Scientist: The target is an LRRCT domain-containing protein from Araneoidea: MFPLEMRELLVLNLTHNEITLVRQGAFSKLKRLTTLDLSHNQIEYLNFFTTAPSLEILDLSWNRLKDIDSNLFIQLTSLRQLMLASNDISELKEANWKTSPPSLRFIDLSENPIHCDCNLRWLNGTFHVSTVIQGTCATPEDYEDSAIRKASRMLIQRCDEDGNIGTRKKSSYTSPISLL

The starting design is a 65-residue minibinder: MSELTELNVTLSAERLDPDRERLSAEKAPDINVRIRLEGEPEPRPLDDGVEIAAGDRYALFLHLR

The two are predicted to dock like this:
């Protein structure tokens, strides 16, 4: 990782650099940084931030991320826009997202292989109604191409307390009392 | 083969006087470093250094070429 000692840096554009790894603390001395563009790289892990309270716009589109790190939002308390389009994200884990800052108003998850099962029920109630969430489900087939937020609402109605989708009862699920 | 890629760039500031600094970059020749000063429409190369007023805001653009 390269050292950056420029304290008044506002925008850092690192797009198209074949970056695979960002070391923890790489941006820690950039106290005024508001925009970080890391799009079009080869980043697989998002665990490198250490306290970036001024960062408002983070672009990680066109990388190789499979999820976000559980500590991301704890470090990015002023984040307003998060672009994650065209990554490999399939599961949106509630624990990673529920600490998102109230300033977050735009999330782009387009072109990710999002799996929309009962574990996604949390999403619809977590974000402010005005927050824009872009992205569609890739799986399961029943939800293919559904908007993620819409799928979350549908799953609230279809999933039971244990996280299973309700199924039609069969005759083999009858009481022990036989009928003749 | 390792798929680790890092950009090794050293960004430096030299104090010219209490109100001015010279910003420069030390890096491999295939790394392009440009700086856009607040109020200027286009980035310019940083390789030979750029003078700024202390506290001026700027954007950096780093590209592997």
């Amino acid at each position: 990782m390269f050292p950056l000692e420029m304290r008044e840096l506002l925008v850092l554009n690192l797009t198209h650099n074949e970056i695979t790894l960002v070391r923890q603390g790489a941006f820690s001395k950039l106290k005024r940084l508001t925009t970080l563009d890391l799009s079009h790289n080869q980043i697989e892990y998002l665990n490198f931030f250490t306290t970036a309270p001024s960062l408002e716009i983070l672009d990680l589109s066109w990388n190789r991320l499979k999820d976000i790190d559980s500590n991301l939002f704890i470090q990015l308390t002023s984040l307003r826009q998060l672009m994650l389009a065209s990554n490999d994200i399939s599961e949106l884990k509630e624990a990673n997202w529920k600490t998102s800052p109230p300033s977050l108003r735009f999330i782009d998850l387009s072109e990710n292989p999002i799996h929309c099962d009962c574990n996604l029920r949390w999403l619809n109630g977590t974000f402010h109604v005005s927050t824009v969430i872009q992205g569609t489900c890739a799986t399961p087939e029943d939800y293919e191409d559904s908007a993620i937020r819409k799928a979350s609402r549908m799953l609230i109605q279809r999933c039971d307390e244990d996280g299973n989708i309700g199924t039609r009862k069969k005759s083999s699920y009858t009481s022990p009392i036989s009928l003749l | 083969m390792s798929e680790l890629t890092e950009l090794n760039v050293t960004l430096s500031a030299e104090r010219l006087d209490p109100d001015r600094e010279r910003l420069s970059a030390e890096k491999a020749p295939d790394i392009n470093v440009r700086i856009r000063l607040e109020g200027e429409p286009e980035p310019r190369p940083l390789d030979d250094g750029v003078e700024i007023a202390a506290g001026d805001r700027y954007a950096l653009f780093l590209h592997l070429r």

How does it sit?

Colleague: Every structure and outcome here is a computational prediction, untested by experiment. The binder's fifth strand pairs with the target's backbone, joining binder Y58, L60 and L62 to target L10, V11 and N13. Binder L11 and L23 rest against target M6, and the binder's N-terminal loop runs along target N17 to R23.

Scientist: The first round changes the binder's E to D at position 3 and L to R at position 64. What happens?

Colleague: Computed binding goes up sharply, making this the parent sequence. R64 keeps leucine's contacts with target N17 and adds a hydrogen bond to its backbone, while D3 gives up a bond to target T20. The binder shifts, and its E6 now bonds to T20. Neither change can take sole credit.

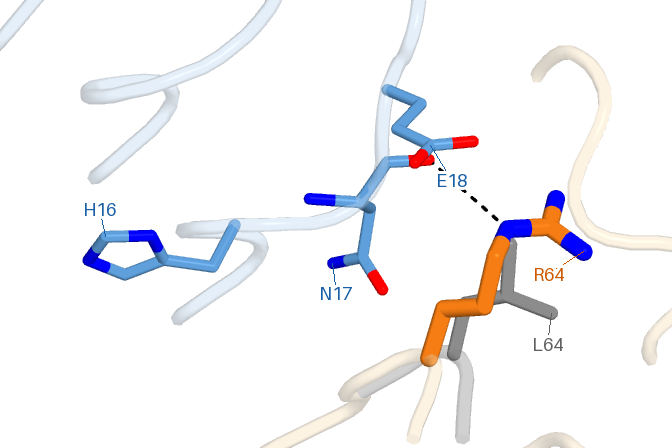
L to R at position 64 near target H16, N17 and E18, with the old side chain gray, the new orange and target residues blue. These views use one predicted model apiece and draw its polar contacts as dashes; the text follows the consensus of the predictions, so the two can differ.

Scientist: What about R to Y at position 57 with R to Q at position 64?

Colleague: That is expected to be a much weaker binder. Y57 gains contacts with target E8 and R32, but Q64 retains only its backbone bond to target N17, and binder E6 lets go of target T20. Those losses may outweigh the gains.

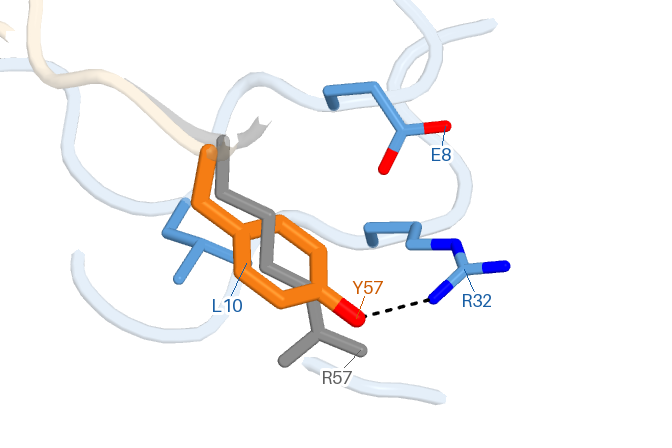
R to Y at position 57, beside target E8, L10 and R32.

Scientist: And H to P at position 63?

Colleague: Computed binding drops steeply, with no reliable placement of the binder. Histidine only grazes target N13, T15 and N17, so the likely cause is proline distorting the pairing strand.

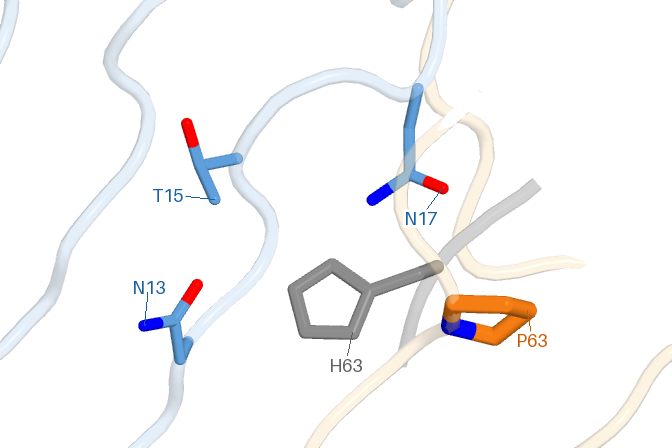
H to P at position 63, overlaid on the parent's pose by target N13, T15 and N17.

Scientist: How about L to R at position 4 and R to F at position 57?

Colleague: A far weaker binder is expected. In the parent sequence, L4 brushes the hydrophobic target residues L14 and F27, and R57 leans on target L10. Charge may suit position 4 poorly, but the new complex is too uncertain to tell.

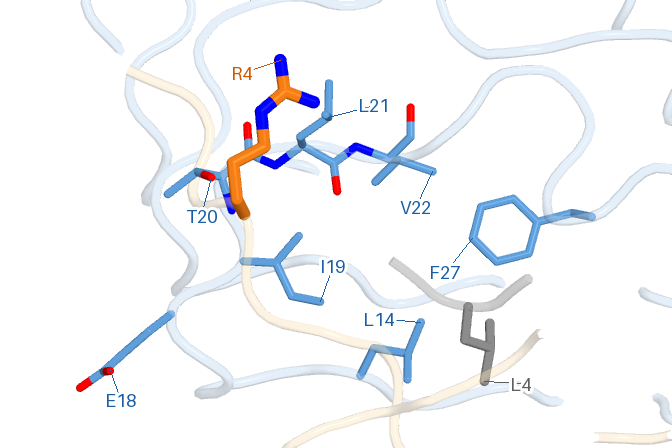
L to R at position 4, overlaid on the parent's pose near target L14, V22 and F27.

Scientist: L to S at position 11, with R to I at position 57?

Colleague: Computed binding goes down heavily, and no convincing arrangement emerges. Small, polar serine probably cannot cover target M6 as leucine does, though replacing R57 could also contribute.

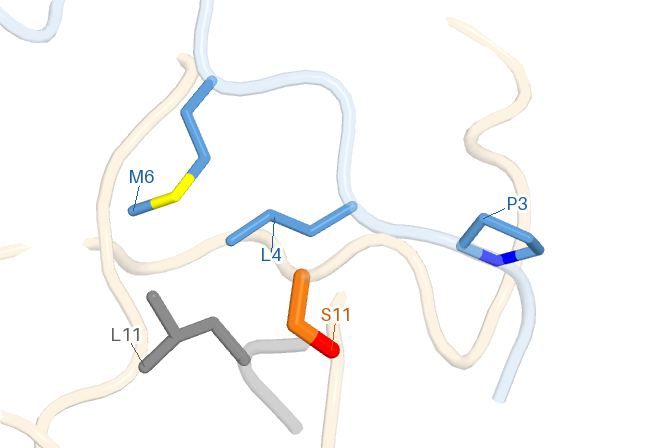
L to S at position 11, overlaid on the parent's pose by target P3, L4 and M6.

Scientist: What does H to N at position 63 do?

Colleague: Computed binding goes up, and the change is kept. Where histidine hardly engaged, asparagine hydrogen-bonds to target N13 and T15, including the T15 backbone. Its compact amide, both donor and acceptor, seems well matched to this polar patch.

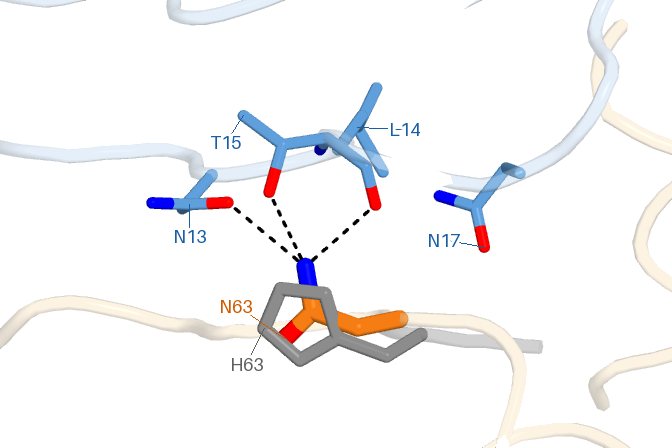
H to N at position 63, with target N13, L14, T15 and N17.

Scientist: Then E to K at position 6 and A to S at position 59?

Colleague: This is expected to be a weaker binder. E6 lies against target I19 and bonds to T20, whereas lysine finds no lasting partner. S59 touches target V11 just as alanine does, so position 6 is the likelier cause, though it isn't isolated.

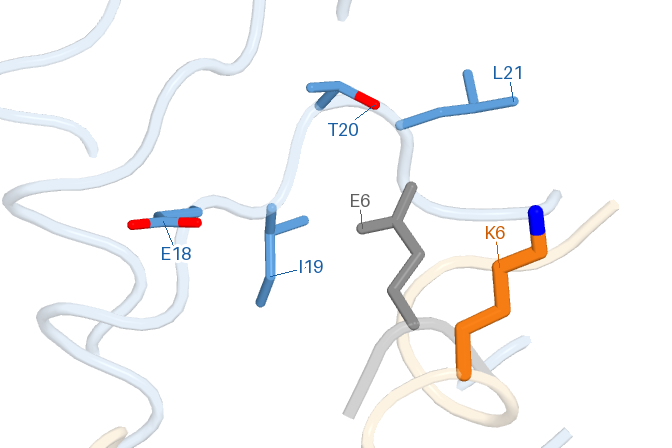
E to K at position 6, alongside target E18 through L21.

Scientist: And D to T at position 3 with E to Q at position 6?

Colleague: Computed binding holds about level, so the parent sequence stays. T3 loosens the contact with target A26, and Q6 loses the bonds to target T20. A new backbone bond between binder Y58 and target V11 may compensate.

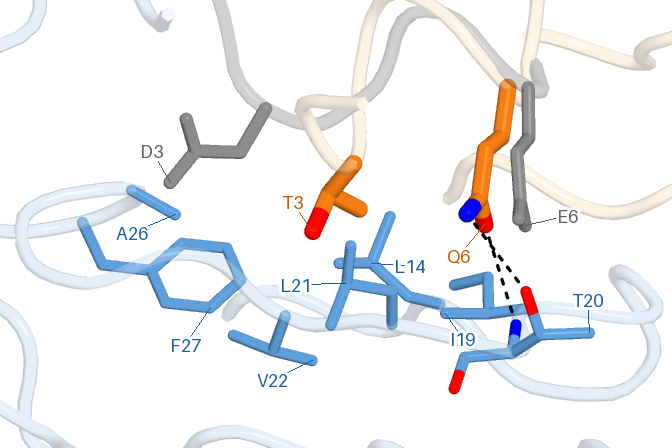
D to T at position 3 and E to Q at position 6 near target I19, T20 and A26, with the old binder overlaid on the new pose.

Scientist: What comes of E to N at position 6 and L to I at position 62?

Colleague: A stronger binder is expected, and both changes enter the parent sequence. N6 trades target I19 and T20 for a bond to the E18 backbone, while I62 preserves leucine's contacts. Binder D3 gains a backbone pairing with target R23, and binder L4 settles against target L14 and V22. A better-seated loop may explain the gain, though either change could be responsible.

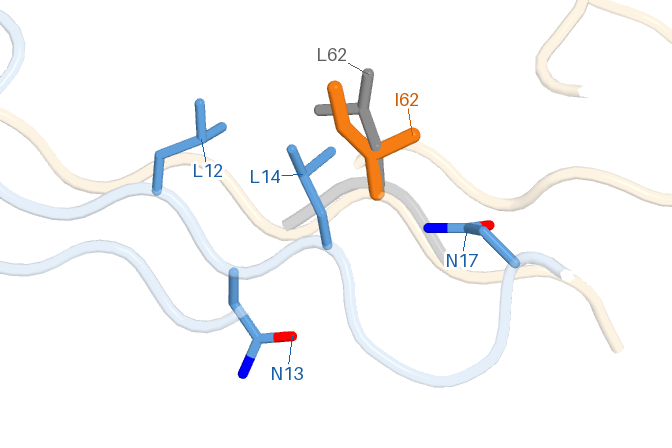
L to I at position 62, among target L12, N13, L14 and N17.

Scientist: How does L to K at position 11 fare?

Colleague: Computed binding falls a long way. Leucine covers target F2 and M6, whereas lysine bonds to the backbone of target E5. The binder shifts and sheds loop contacts, suggesting that a polar bond cannot replace this hydrophobic packing.

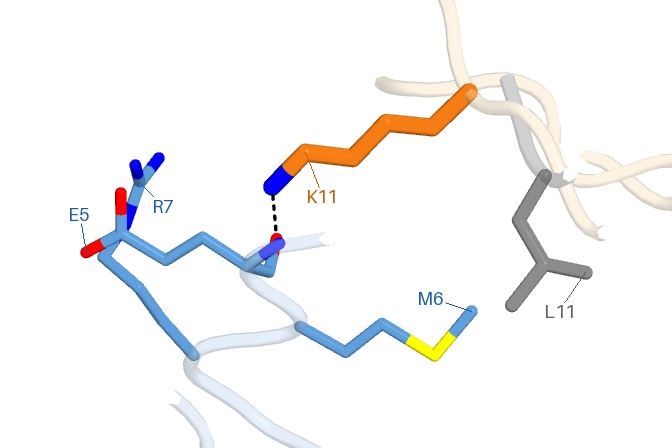
L to K at position 11 by target E5, M6 and R7, with the old binder overlaid on the new pose.

Scientist: S to I at position 2, plus L to Y at position 60?

Colleague: That is expected to bind much more weakly, and its placement is uncertain. S2 has no stable contact to lose, but L60 fits against target M6 and L9 from the paired strand. Tyrosine may be too bulky there, although the changes aren't separated.

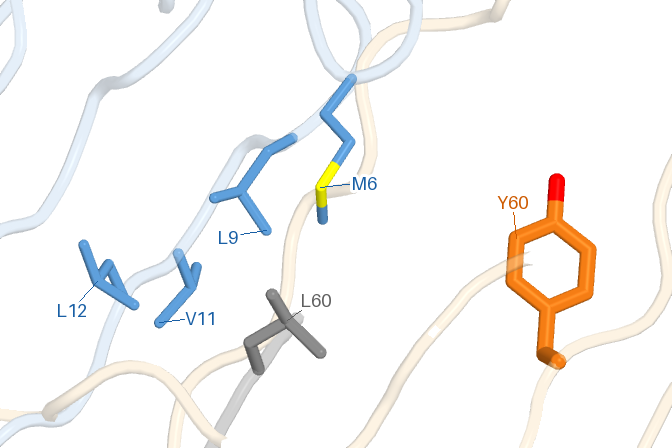
L to Y at position 60, overlaid on the parent's pose by target M6, L9, V11 and L12.

Scientist: What about S to N at position 2 and D to E at position 56?

Colleague: Computed binding is essentially unchanged, and neither is kept. N2 adds a backbone bond to target R23 without evident benefit, and E56, like aspartate, only skims target E8.

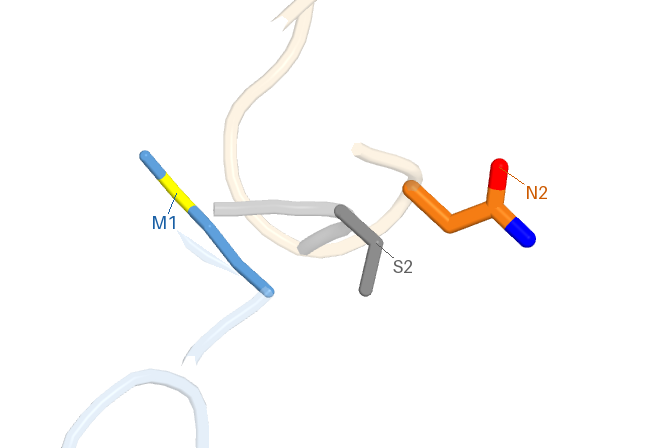
S to N at position 2, with target M1.

Scientist: And S to N at position 2 with D to E at position 3?

Colleague: The expected binding is about the same, so the parent sequence stands. N2 merely brushes target R23. E3 keeps aspartate's contacts with target R23 and A26, and its added bond to the target M1 backbone brings no clear gain.

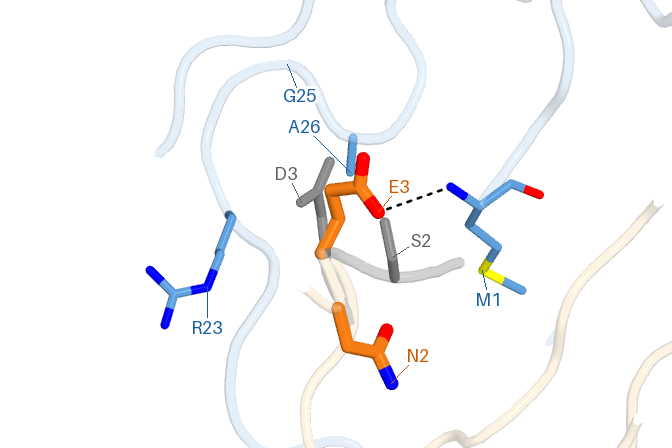
S to N at position 2 and D to E at position 3, near target M1, R23 and A26.

Scientist: This round has L to E at position 7 and F to H at position 61. What follows?

Colleague: Computed binding goes down sharply. H61 adds a hydrogen bond to target N13, but E7 loses leucine's contact with target N17, and binder T5 and N6 lose their bonds to the target backbone. Loosening that loop plausibly costs more than histidine offers.

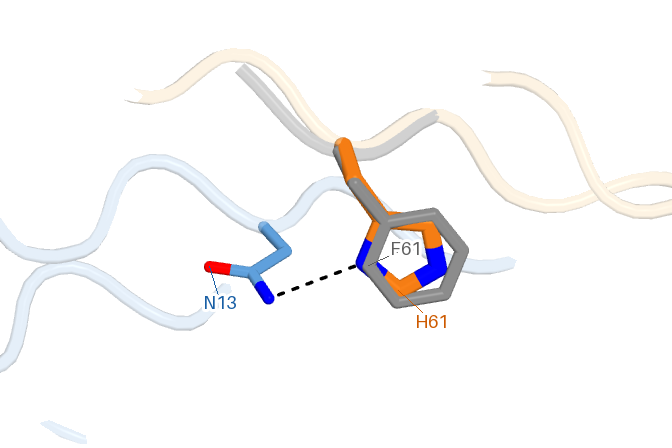
F to H at position 61, beside target N13.

Scientist: D to E at position 3, with A to P at position 28?

Colleague: Computed binding hardly moves, and neither is carried forward. Position 28 makes no lasting target contact either way. E3 maintains the pairing with target R23, a backbone bond that either acidic residue can supply.

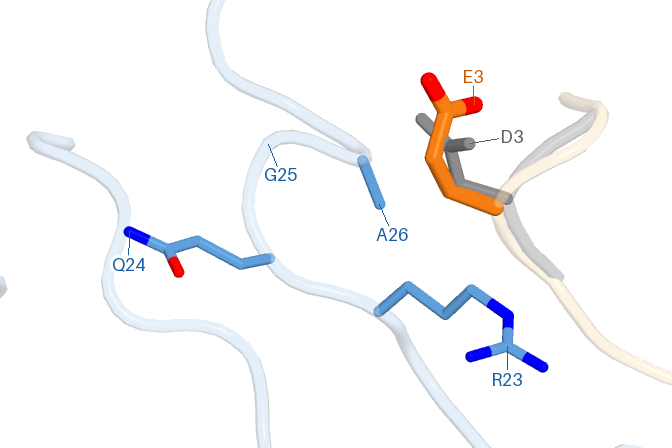
D to E at position 3, along target R23 through A26.

Scientist: What of A to V at position 59 and I to Q at position 62?

Colleague: A much weaker binder is expected, with no dependable pose. In the parent sequence, A59 meets target V11 and I62 meets target L14. Polar glutamine may suit that leucine poorly, or valine may crowd the strand.

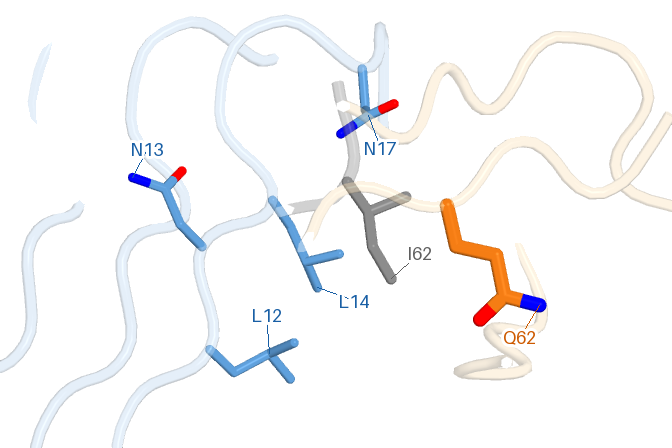
I to Q at position 62, overlaid on the parent's pose by target L12, N13, L14 and N17.

Scientist: And L to P at position 11?

Colleague: Computed binding drops greatly. The packing against target F2 and M6 disappears, the binder shifts, and its Y58 also leaves M6. Proline may disturb the binder's first strand as well.

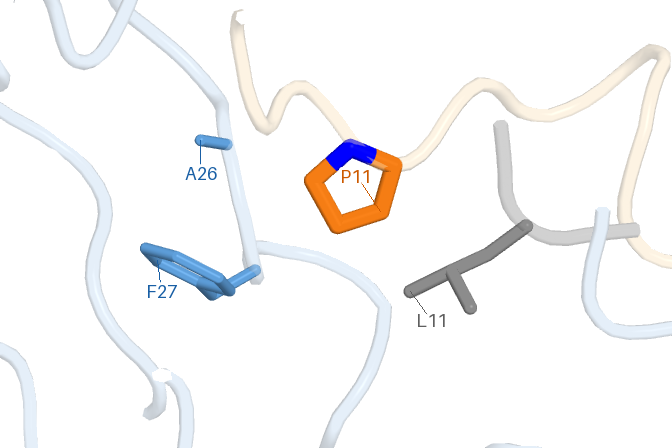
L to P at position 11, with target A26 and F27 and the old binder overlaid on the new pose.

Scientist: How about L to K at position 4?

Colleague: It is expected to be a far weaker binder. Leucine nestles among target L14, V22 and F27, while lysine holds no contact, and binder D3 and T5 lose their backbone pairing. That suggests leucine anchors the loop.

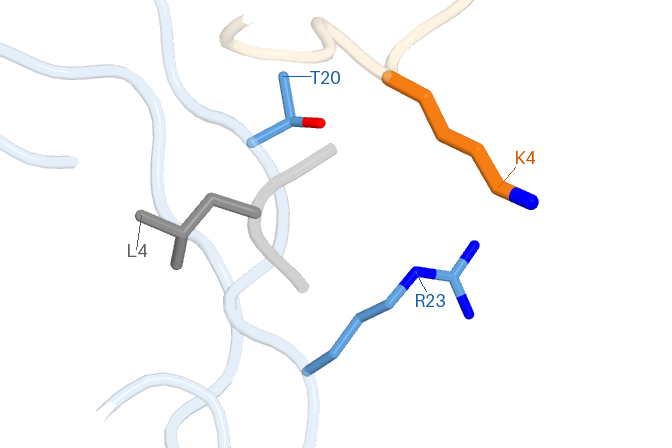
L to K at position 4 near target T20 and R23, with the old binder overlaid on the new pose.

Scientist: Which design comes out best overall?

Colleague: The one carrying D3, N6, I62, N63 and R64, whose computed binding is far above the starting design's: MSDLTNLNVTLSAERLDPDRERLSAEKAPDINVRIRLEGEPEPRPLDDGVEIAAGDRYALFINRR

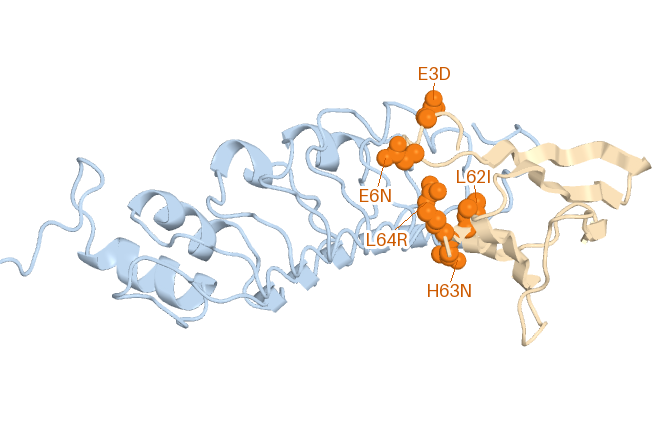
The final complex, with the target pale blue, the binder pale orange and side chains that differ from the start as orange spheres.

Scientist: So what does this target want from a binder?

Colleague: The predictions favor a strand at binder positions 58 to 64 paired with the target's backbone, with aliphatic side chains at 60 and 62 facing target M6, L9 and L14. Its end is best polar: asparagine at 63 for target N13 and T15, and probably arginine at 64, which in the final design bonds to target N17 and forms a salt bridge with E18.

They also favor leucine at binder position 11 against target F2 and M6, and at position 4 against target L14, V22 and F27. Binder positions 2, 3, 28 and 56 appear more forgiving. They disfavor lysine at 4 or 11 and proline at 11 or 63. Less certainly, since these came with other changes, they argue against glutamate at 7, tyrosine at 60 and glutamine at 62.